Researcher: The target is a bacterial MatP N-terminal domain-containing protein, with this sequence: MKVSNEDAQATAIYLLRAASRPAFWRDVPFDKKLEAVDSLNSIGRSPSELTEWINKYLTAEQINKLGTSIRQRRRRGYGVGKSITISDKAHRILKRLAEVDGCNLSEVIEKRLARAYKNTWDHK

The starting design is a 66-residue minibinder: MKYRIEDLEVKQEVSPEVLEELLRQLEKIAEKGLEEAVVAMRVGENNYMVYFSLEDGIYVAEVEED

Where do they meet?

Modeller: The binder lays three strands against a mostly helical site, running from target Ile13 to Ser42. Binder Val38 rests on target Leu16, Ala19, Ser20 and Val37, binder Ala40 covers target Phe30 and Leu34, and binder Tyr51 lies against target Arg17 and Ser20. All structures and outcomes here are computed predictions, with nothing measured in a lab.

Researcher: What happens with binder Lys32 to Glu and Val38 to Lys?

Modeller: Lys32, on the helix, grazes target Ser42. Val38, on the first strand, adds a backbone hydrogen bond with target Asn41 to its packing. Predicted affinity falls, so the starting design remains the parent sequence, the best so far, on which each candidate is built. No reliable pose emerges. Burying a charge among nonpolar residues is a plausible cause, though the two mutations aren't separated.

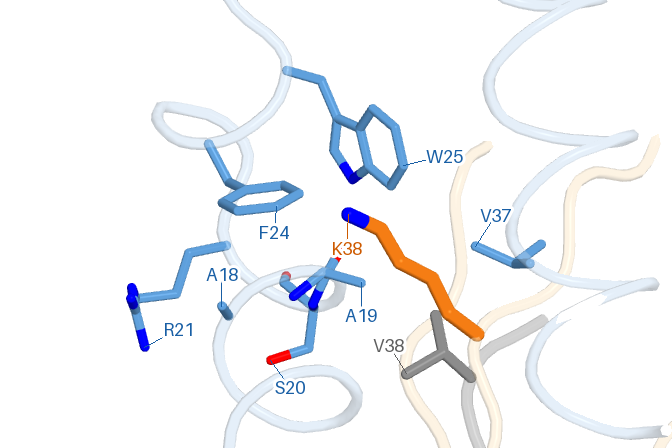
Val38 to Lys, overlaid on the earlier pose near target Ala19, Ser20 and Val37, with the old side chain gray, the new one orange and target residues blue. In every panel, a dashed line is a polar contact in that particular model; the text goes by what most predictions agree on, which may be fewer bonds.

Researcher: And Met49 to Asn?

Modeller: Met49, on the second strand, only brushes target Ala19, Trp25, Phe30 and Val37. Computed binding goes up, and this becomes the parent sequence. In a shifted pose, Asn49 hydrogen-bonds to target Lys33 and the backbone of Ala19 and Ser20, and sits against Ser20 and Pro22. Binder Asp66 also pairs with target Lys33. These new contacts seem to outweigh the lost salt bridges to target Arg17 and Asp31.

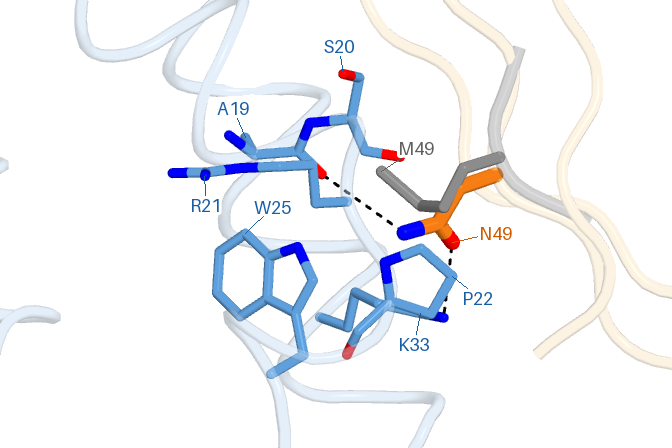
Met49 to Asn, with the old binder overlaid on the new pose, near target Ala19, Ser20, Pro22 and Lys33.

Researcher: What about Glu36 to Ala with Ala37 to Thr?

Modeller: Both first-strand residues lightly touch target Leu16, and Ala37 also skims target Asn41. The pair is predicted to be strongly deleterious and is dropped. The binder has no dependable placement, and such faint original contacts don't explain so large a loss.

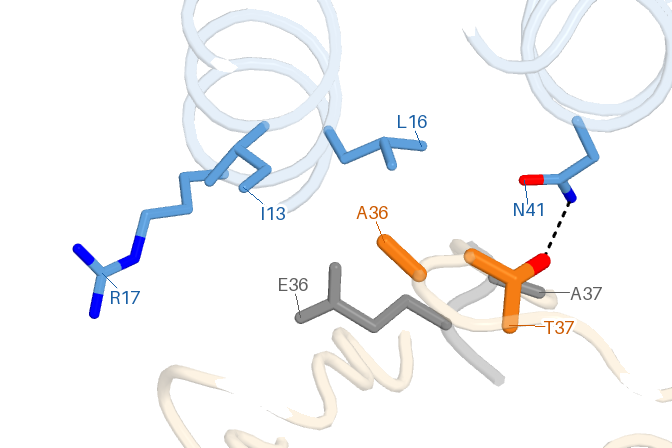
Glu36 to Ala and Ala37 to Thr, beside target Ile13, Leu16, Arg17 and Asn41.

Researcher: How does Glu9 to Leu fare?

Modeller: Glu9 sits in a loop with no lasting target contact. The mutation is predicted to be neutral, and the parent sequence stands. Leu9 doesn't engage the target either, which probably explains the indifference, although binder Glu36 gains a salt bridge to target Arg45.

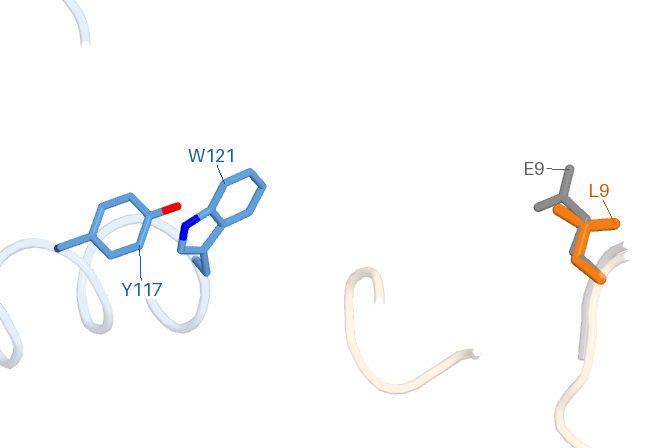
Glu9 to Leu, with target Tyr117 and Trp121.

Researcher: What does Glu36 to Leu do by itself?

Modeller: Glu36 has only its glancing contact with target Leu16. The mutation is predicted to destabilize the complex, so glutamate stays. The pose is too uncertain to show why, but simply placing a nonpolar side chain near target Leu16 appears not to be enough.

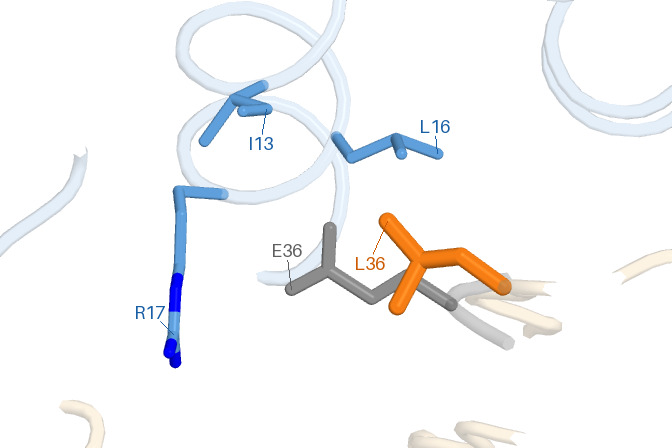
Glu36 to Leu, overlaid on the earlier pose near target Ile13, Leu16 and Arg17.

Researcher: Suppose Glu9 to Asn is paired with Glu62 to Trp?

Modeller: Glu9 is off the interface, while Glu62, on the third strand, just reaches target Arg17. Computed binding goes down, so neither is kept. Neither new residue holds a contact, and binder Asn49 loses its hydrogen bond to the target Ser20 backbone and its packing against target Pro22. The bulky tryptophan may disturb the strands' seating indirectly, though either mutation could be responsible.

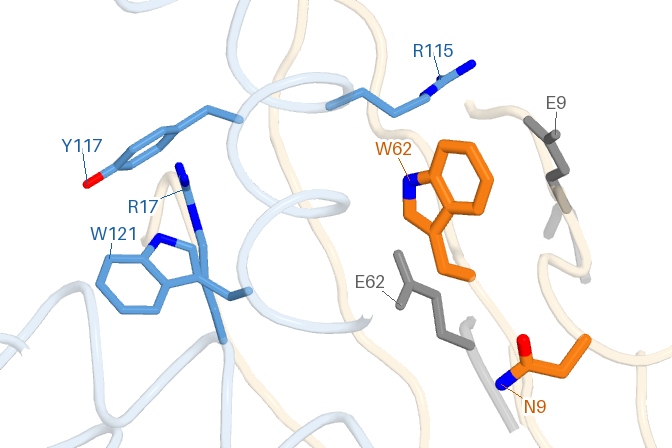
Glu62 to Trp and Glu9 to Asn, with target Arg17, Arg115, Tyr117 and Trp121.

Researcher: And Met41 to Ile?

Modeller: Met41, on the first strand, grazes target Phe30. Predicted affinity is about unchanged, and the parent sequence keeps methionine. Ile41 makes the same marginal contact, suggesting that neither side chain contributes much to the interface.

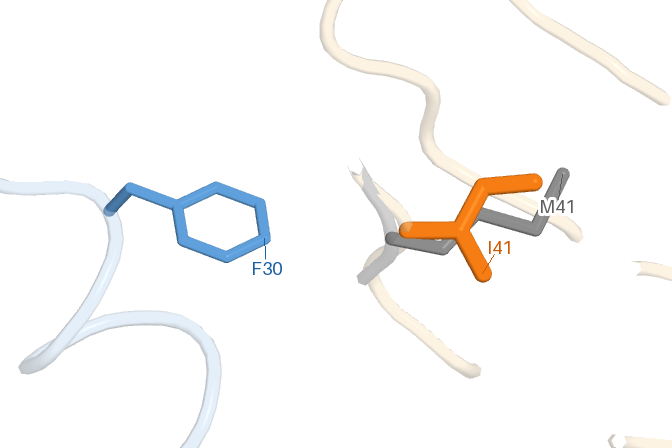
Met41 to Ile, with the old binder overlaid on the new pose, beside target Phe30.

Researcher: What comes of combining Ile5 to Asp, Ala37 to Leu and Val38 to Ala?

Modeller: Ile5 is a loop residue without a regular target partner, and Ala37 skims target Leu16 and Asn41. Val38 still nestles among target Leu16, Ala19, Ser20 and Val37, with its backbone hydrogen bond to Asn41. Predicted affinity falls sharply, and the candidate is discarded. No trustworthy pose remains. Changing two neighbours at once might unseat the first strand, but the loss can't be assigned to any one of the three mutations.

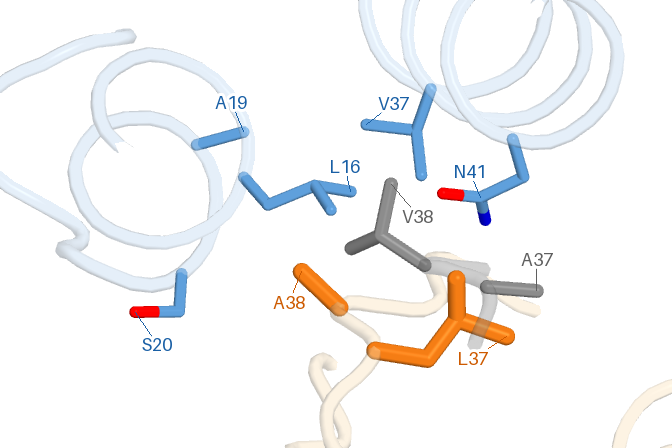
Val38 to Ala and Ala37 to Leu, near target Leu16, Ser20, Val37 and Asn41.

Researcher: How about Asn49 to Phe?

Modeller: Asn49 holds the hydrogen bonds to target Ala19, Ser20 and Lys33, and lies against target Pro22. Computed binding goes down steeply, so asparagine stays. The binder can't be placed with confidence. Phenylalanine's side chain cannot make those hydrogen bonds, and its rigid ring is probably too large for the space.

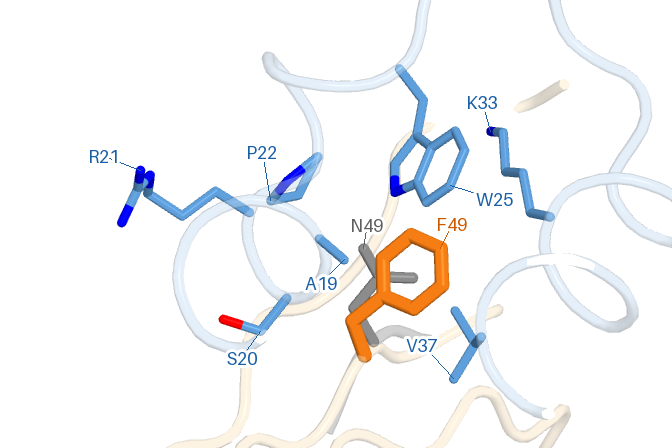
Asn49 to Phe, among target Ala19, Ser20, Pro22, Trp25 and Lys33.

Researcher: What about Lys32 to Arg, Asn49 to Met and Glu62 to Asp together?

Modeller: In this parent sequence Lys32 has no persistent contact, Asn49 makes the same hydrogen bonds, and Glu62 brushes target Arg17. Predicted affinity rises, and all three are carried forward. Arg32 hydrogen-bonds to target Ser42, Met49 rests on target Pro22, and Asp62 has no settled partner. Binder Tyr51 gains target Leu16, while binder Val38 and Ala40 lose target Ala19 and Lys33, respectively. Since asparagine beat methionine as a single mutation, the other two changes may be making up for its removal, but this candidate doesn't separate them.

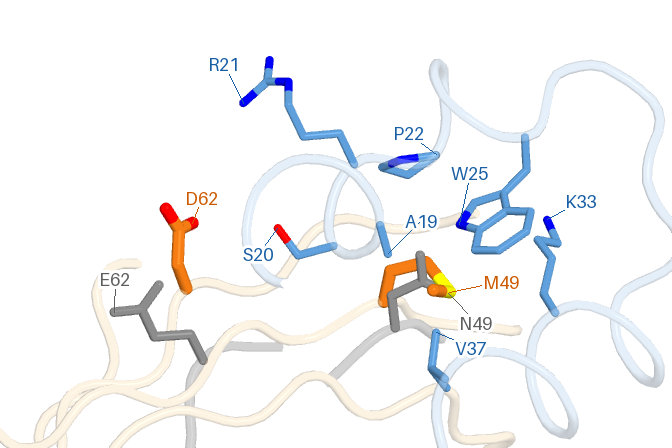
Asn49 to Met and Glu62 to Asp, near target Ser20, Arg21, Pro22 and Lys33.

Researcher: And a candidate with Ala37 to Thr, Val38 to His and Glu64 to Trp?

Modeller: Ala37 still skims target Leu16 and Asn41. Val38 fits against target Leu16, Ser20 and Val37, and Glu64, on the third strand, forms a salt bridge with target Arg21 and leans on Pro22. The combination is predicted to destabilize the complex greatly and is set aside, with no clear pose to inspect. Crowding at position 38 and removal of the acid facing target Arg21 are both plausible contributors.

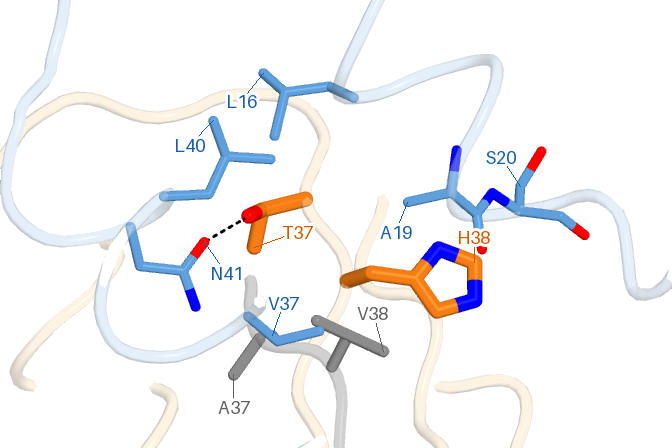
Val38 to His and Ala37 to Thr, beside target Leu16, Ser20, Val37 and Asn41.

Researcher: What happens with Ile5 to Pro and Val38 to Ala?

Modeller: Ile5 makes no lasting contact, and Val38 has that same packing plus its backbone hydrogen bond with target Asn41. The pair is predicted to be beneficial and gives the new parent sequence. Pro5 stays off the target, and Ala38 keeps the valine's partners. Binder Arg42 regains its salt bridge with target Asp31, binder Met49 reaches target Lys33, and binder Asp66 meets target Phe30. A smaller side chain may let the strands settle closer, or proline may stiffen the loop. Ala38 also appeared in a candidate that fared badly, so its companions and background evidently matter.

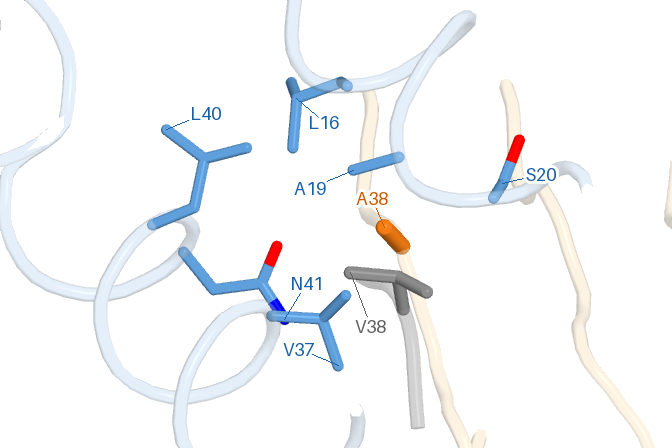
Val38 to Ala, facing target Leu16, Ala19, Ser20, Val37 and Asn41.

Researcher: How does Asp62 to Glu fare?

Modeller: By now Asp62 has a salt bridge with target Arg21. Predicted affinity falls a long way, and aspartate is retained. The pose shifts, Glu62 finds no stable partner, and binder Glu64 also loses its bridge to target Arg21. Binder Ala38 and Met49 come away from target Leu16 and Lys33, though binder Ala61 gains target Pro22. The charge is the same, so the extra methylene probably spoils the geometry.

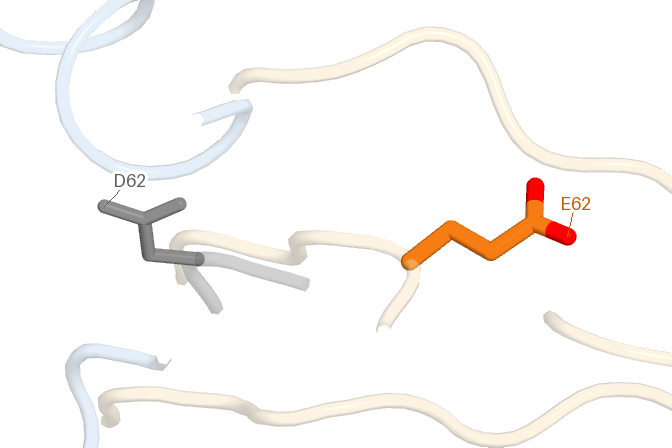
Asp62 to Glu, with the old binder overlaid on the new pose and no target residue near enough to draw.

Researcher: And Ala37 to Leu alone?

Modeller: Ala37 lies at the fringe of target Leu16 and Asn41. Computed binding goes down, leaving the parent sequence as it is. Leu37 presses against target Asn41, but binder Ala38 loses its contact with target Val37. The added bulk may prop the strand away from the target helix.

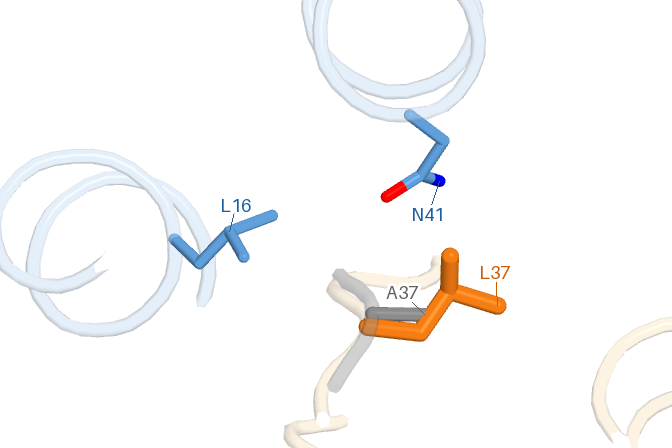
Ala37 to Leu, next to target Leu16 and Asn41.

Researcher: What does Met49 to Trp do?

Modeller: Met49 lies against target Ser20, Pro22 and Lys33. The mutation is predicted to be severely deleterious and isn't kept. As with phenylalanine, no reliable pose results, which suggests that this spot accommodates a flexible chain or a small amide but not an aromatic ring.

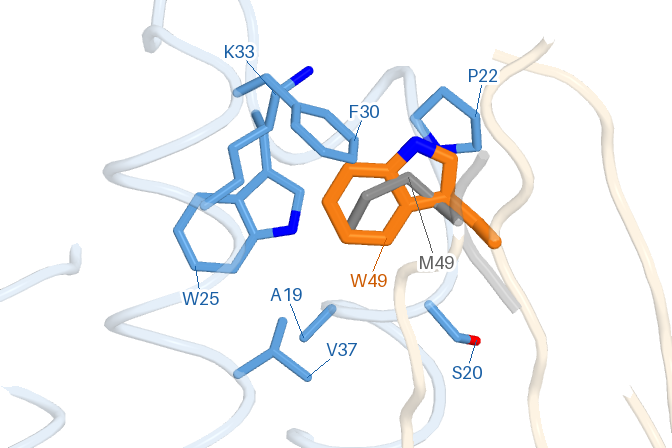
Met49 to Trp, among target Ser20, Pro22, Trp25, Phe30 and Lys33.

Researcher: What about Ala40 to Trp, Met49 to Ile and Glu65 to Leu?

Modeller: Ala40, on the first strand, covers target Phe30 and Leu34. Met49 has the contacts just described, and Glu65, on the third strand, grazes target Pro22. Computed binding goes down by a wide margin, and all three are dropped. Trp40 spreads over target Trp25, Phe30, Lys33, Leu34 and Val37, Ile49 keeps target Ser20 and Pro22, and Leu65 remains marginal. Meanwhile binder Ala38 loses target Leu16 and Ser20, and binder Arg42 loses target Asp31. Tryptophan may act as a wedge, gaining contacts at its neighbours' expense, though its effect isn't isolated.

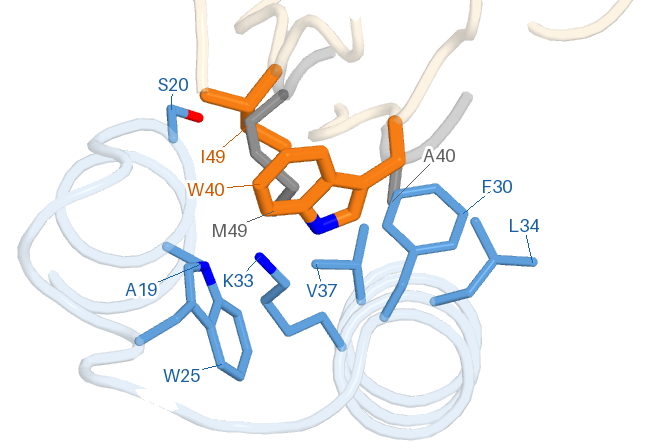
Met49 to Ile and Ala40 to Trp, near target Ser20, Trp25, Phe30, Lys33 and Leu34.

Researcher: And Glu36 to Ile?

Modeller: Glu36 now rests on target Ile13. This mutation is predicted to stabilize the complex and enters the parent sequence. Ile36 sits against target Leu16, and binder Asp62 gains a salt bridge with target Arg17. Binder Ala38 gives up target Leu16, and binder Tyr51 loses a hydrogen bond to target Arg17. Leucine was unfavorable here, so hydrophobicity alone is an unlikely explanation. Isoleucine's beta-branched shape may suit the strand better, or the intervening mutations may have changed what fits.

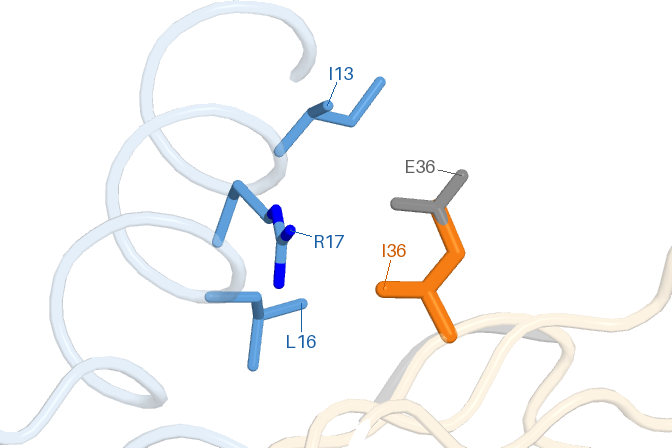
Glu36 to Ile, beside target Ile13, Leu16 and Arg17.

Researcher: How do Arg32 to Ala, Ala38 to Val and Tyr51 to Glu fare together?

Modeller: Arg32 hydrogen-bonds to target Ser42. Ala38 meets target Ser20, Val37 and Asn41, and Tyr51, on the second strand, lies across target Leu16, Arg17 and Ser20. Predicted affinity falls, so the parent sequence is unchanged. Ala32 holds no contact, while Val38 keeps the alanine's partners and adds target Leu16. Glu51 touches and hydrogen-bonds to target Ser20 alone, and binder Asp62 loses its bridge to target Arg17. Losing the aromatic cover and the arginine's hydrogen bond could both contribute, as could the return to valine.

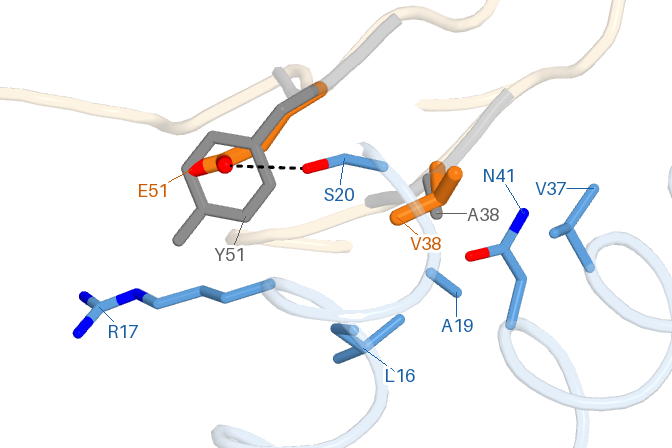
Ala38 to Val and Tyr51 to Glu, near target Leu16, Arg17, Ser20, Val37 and Asn41.

Researcher: Which design is best overall?

Modeller: It differs from the start by Ile5 to Pro, Lys32 to Arg, Glu36 to Ile, Val38 to Ala and Glu62 to Asp. Its computed binding is far better than the starting design's, and its interface is confidently predicted. The sequence is: MKYRPEDLEVKQEVSPEVLEELLRQLEKIAERGLEIAAVAMRVGENNYMVYFSLEDGIYVADVEED

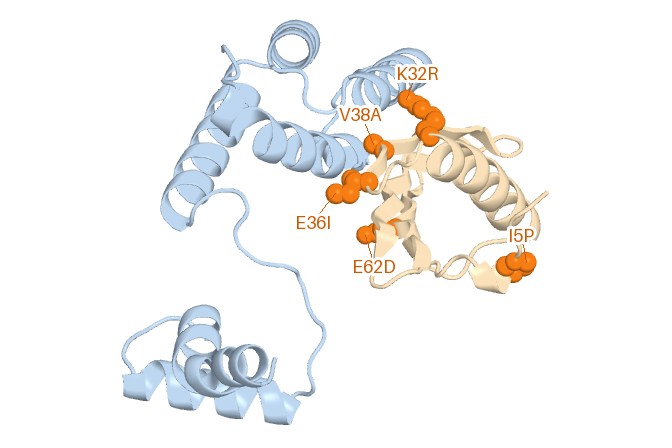
The whole final complex, with the target pale blue, the binder pale orange and the side chains that differ from the start as orange spheres.

Researcher: So what does this target want from a binder?

Modeller: The predictions favor small side chains in the middle of the first strand: alanine at 37, Ala38 against target Ser20 and Val37 with a backbone hydrogen bond to Asn41, and Ala40 over target Phe30 and Leu34. Larger binder residues pack around them, with Ile36 on target Leu16, Tyr51 across target Leu16, Arg17 and Ser20, and Asn47 on target Phe30. Position 49, by target Ser20, Pro22 and Lys33, takes either flexible methionine or hydrogen-bonding asparagine.

Around this core, the predictions favor acids facing the target's basic residues: binder Asp62, Glu64 and Asp66 pair with target Arg17, Arg21 and Lys33, respectively. Length matters at 62, where aspartate is strongly preferred to glutamate. Binder Arg32 adds a hydrogen bond to target Ser42.

They disfavor aromatic rings at 49 and leucine at 36 or 37. Large or charged residues at 38, tryptophan at 40 and glutamate at 51 also look best avoided, though those appear only alongside other mutations.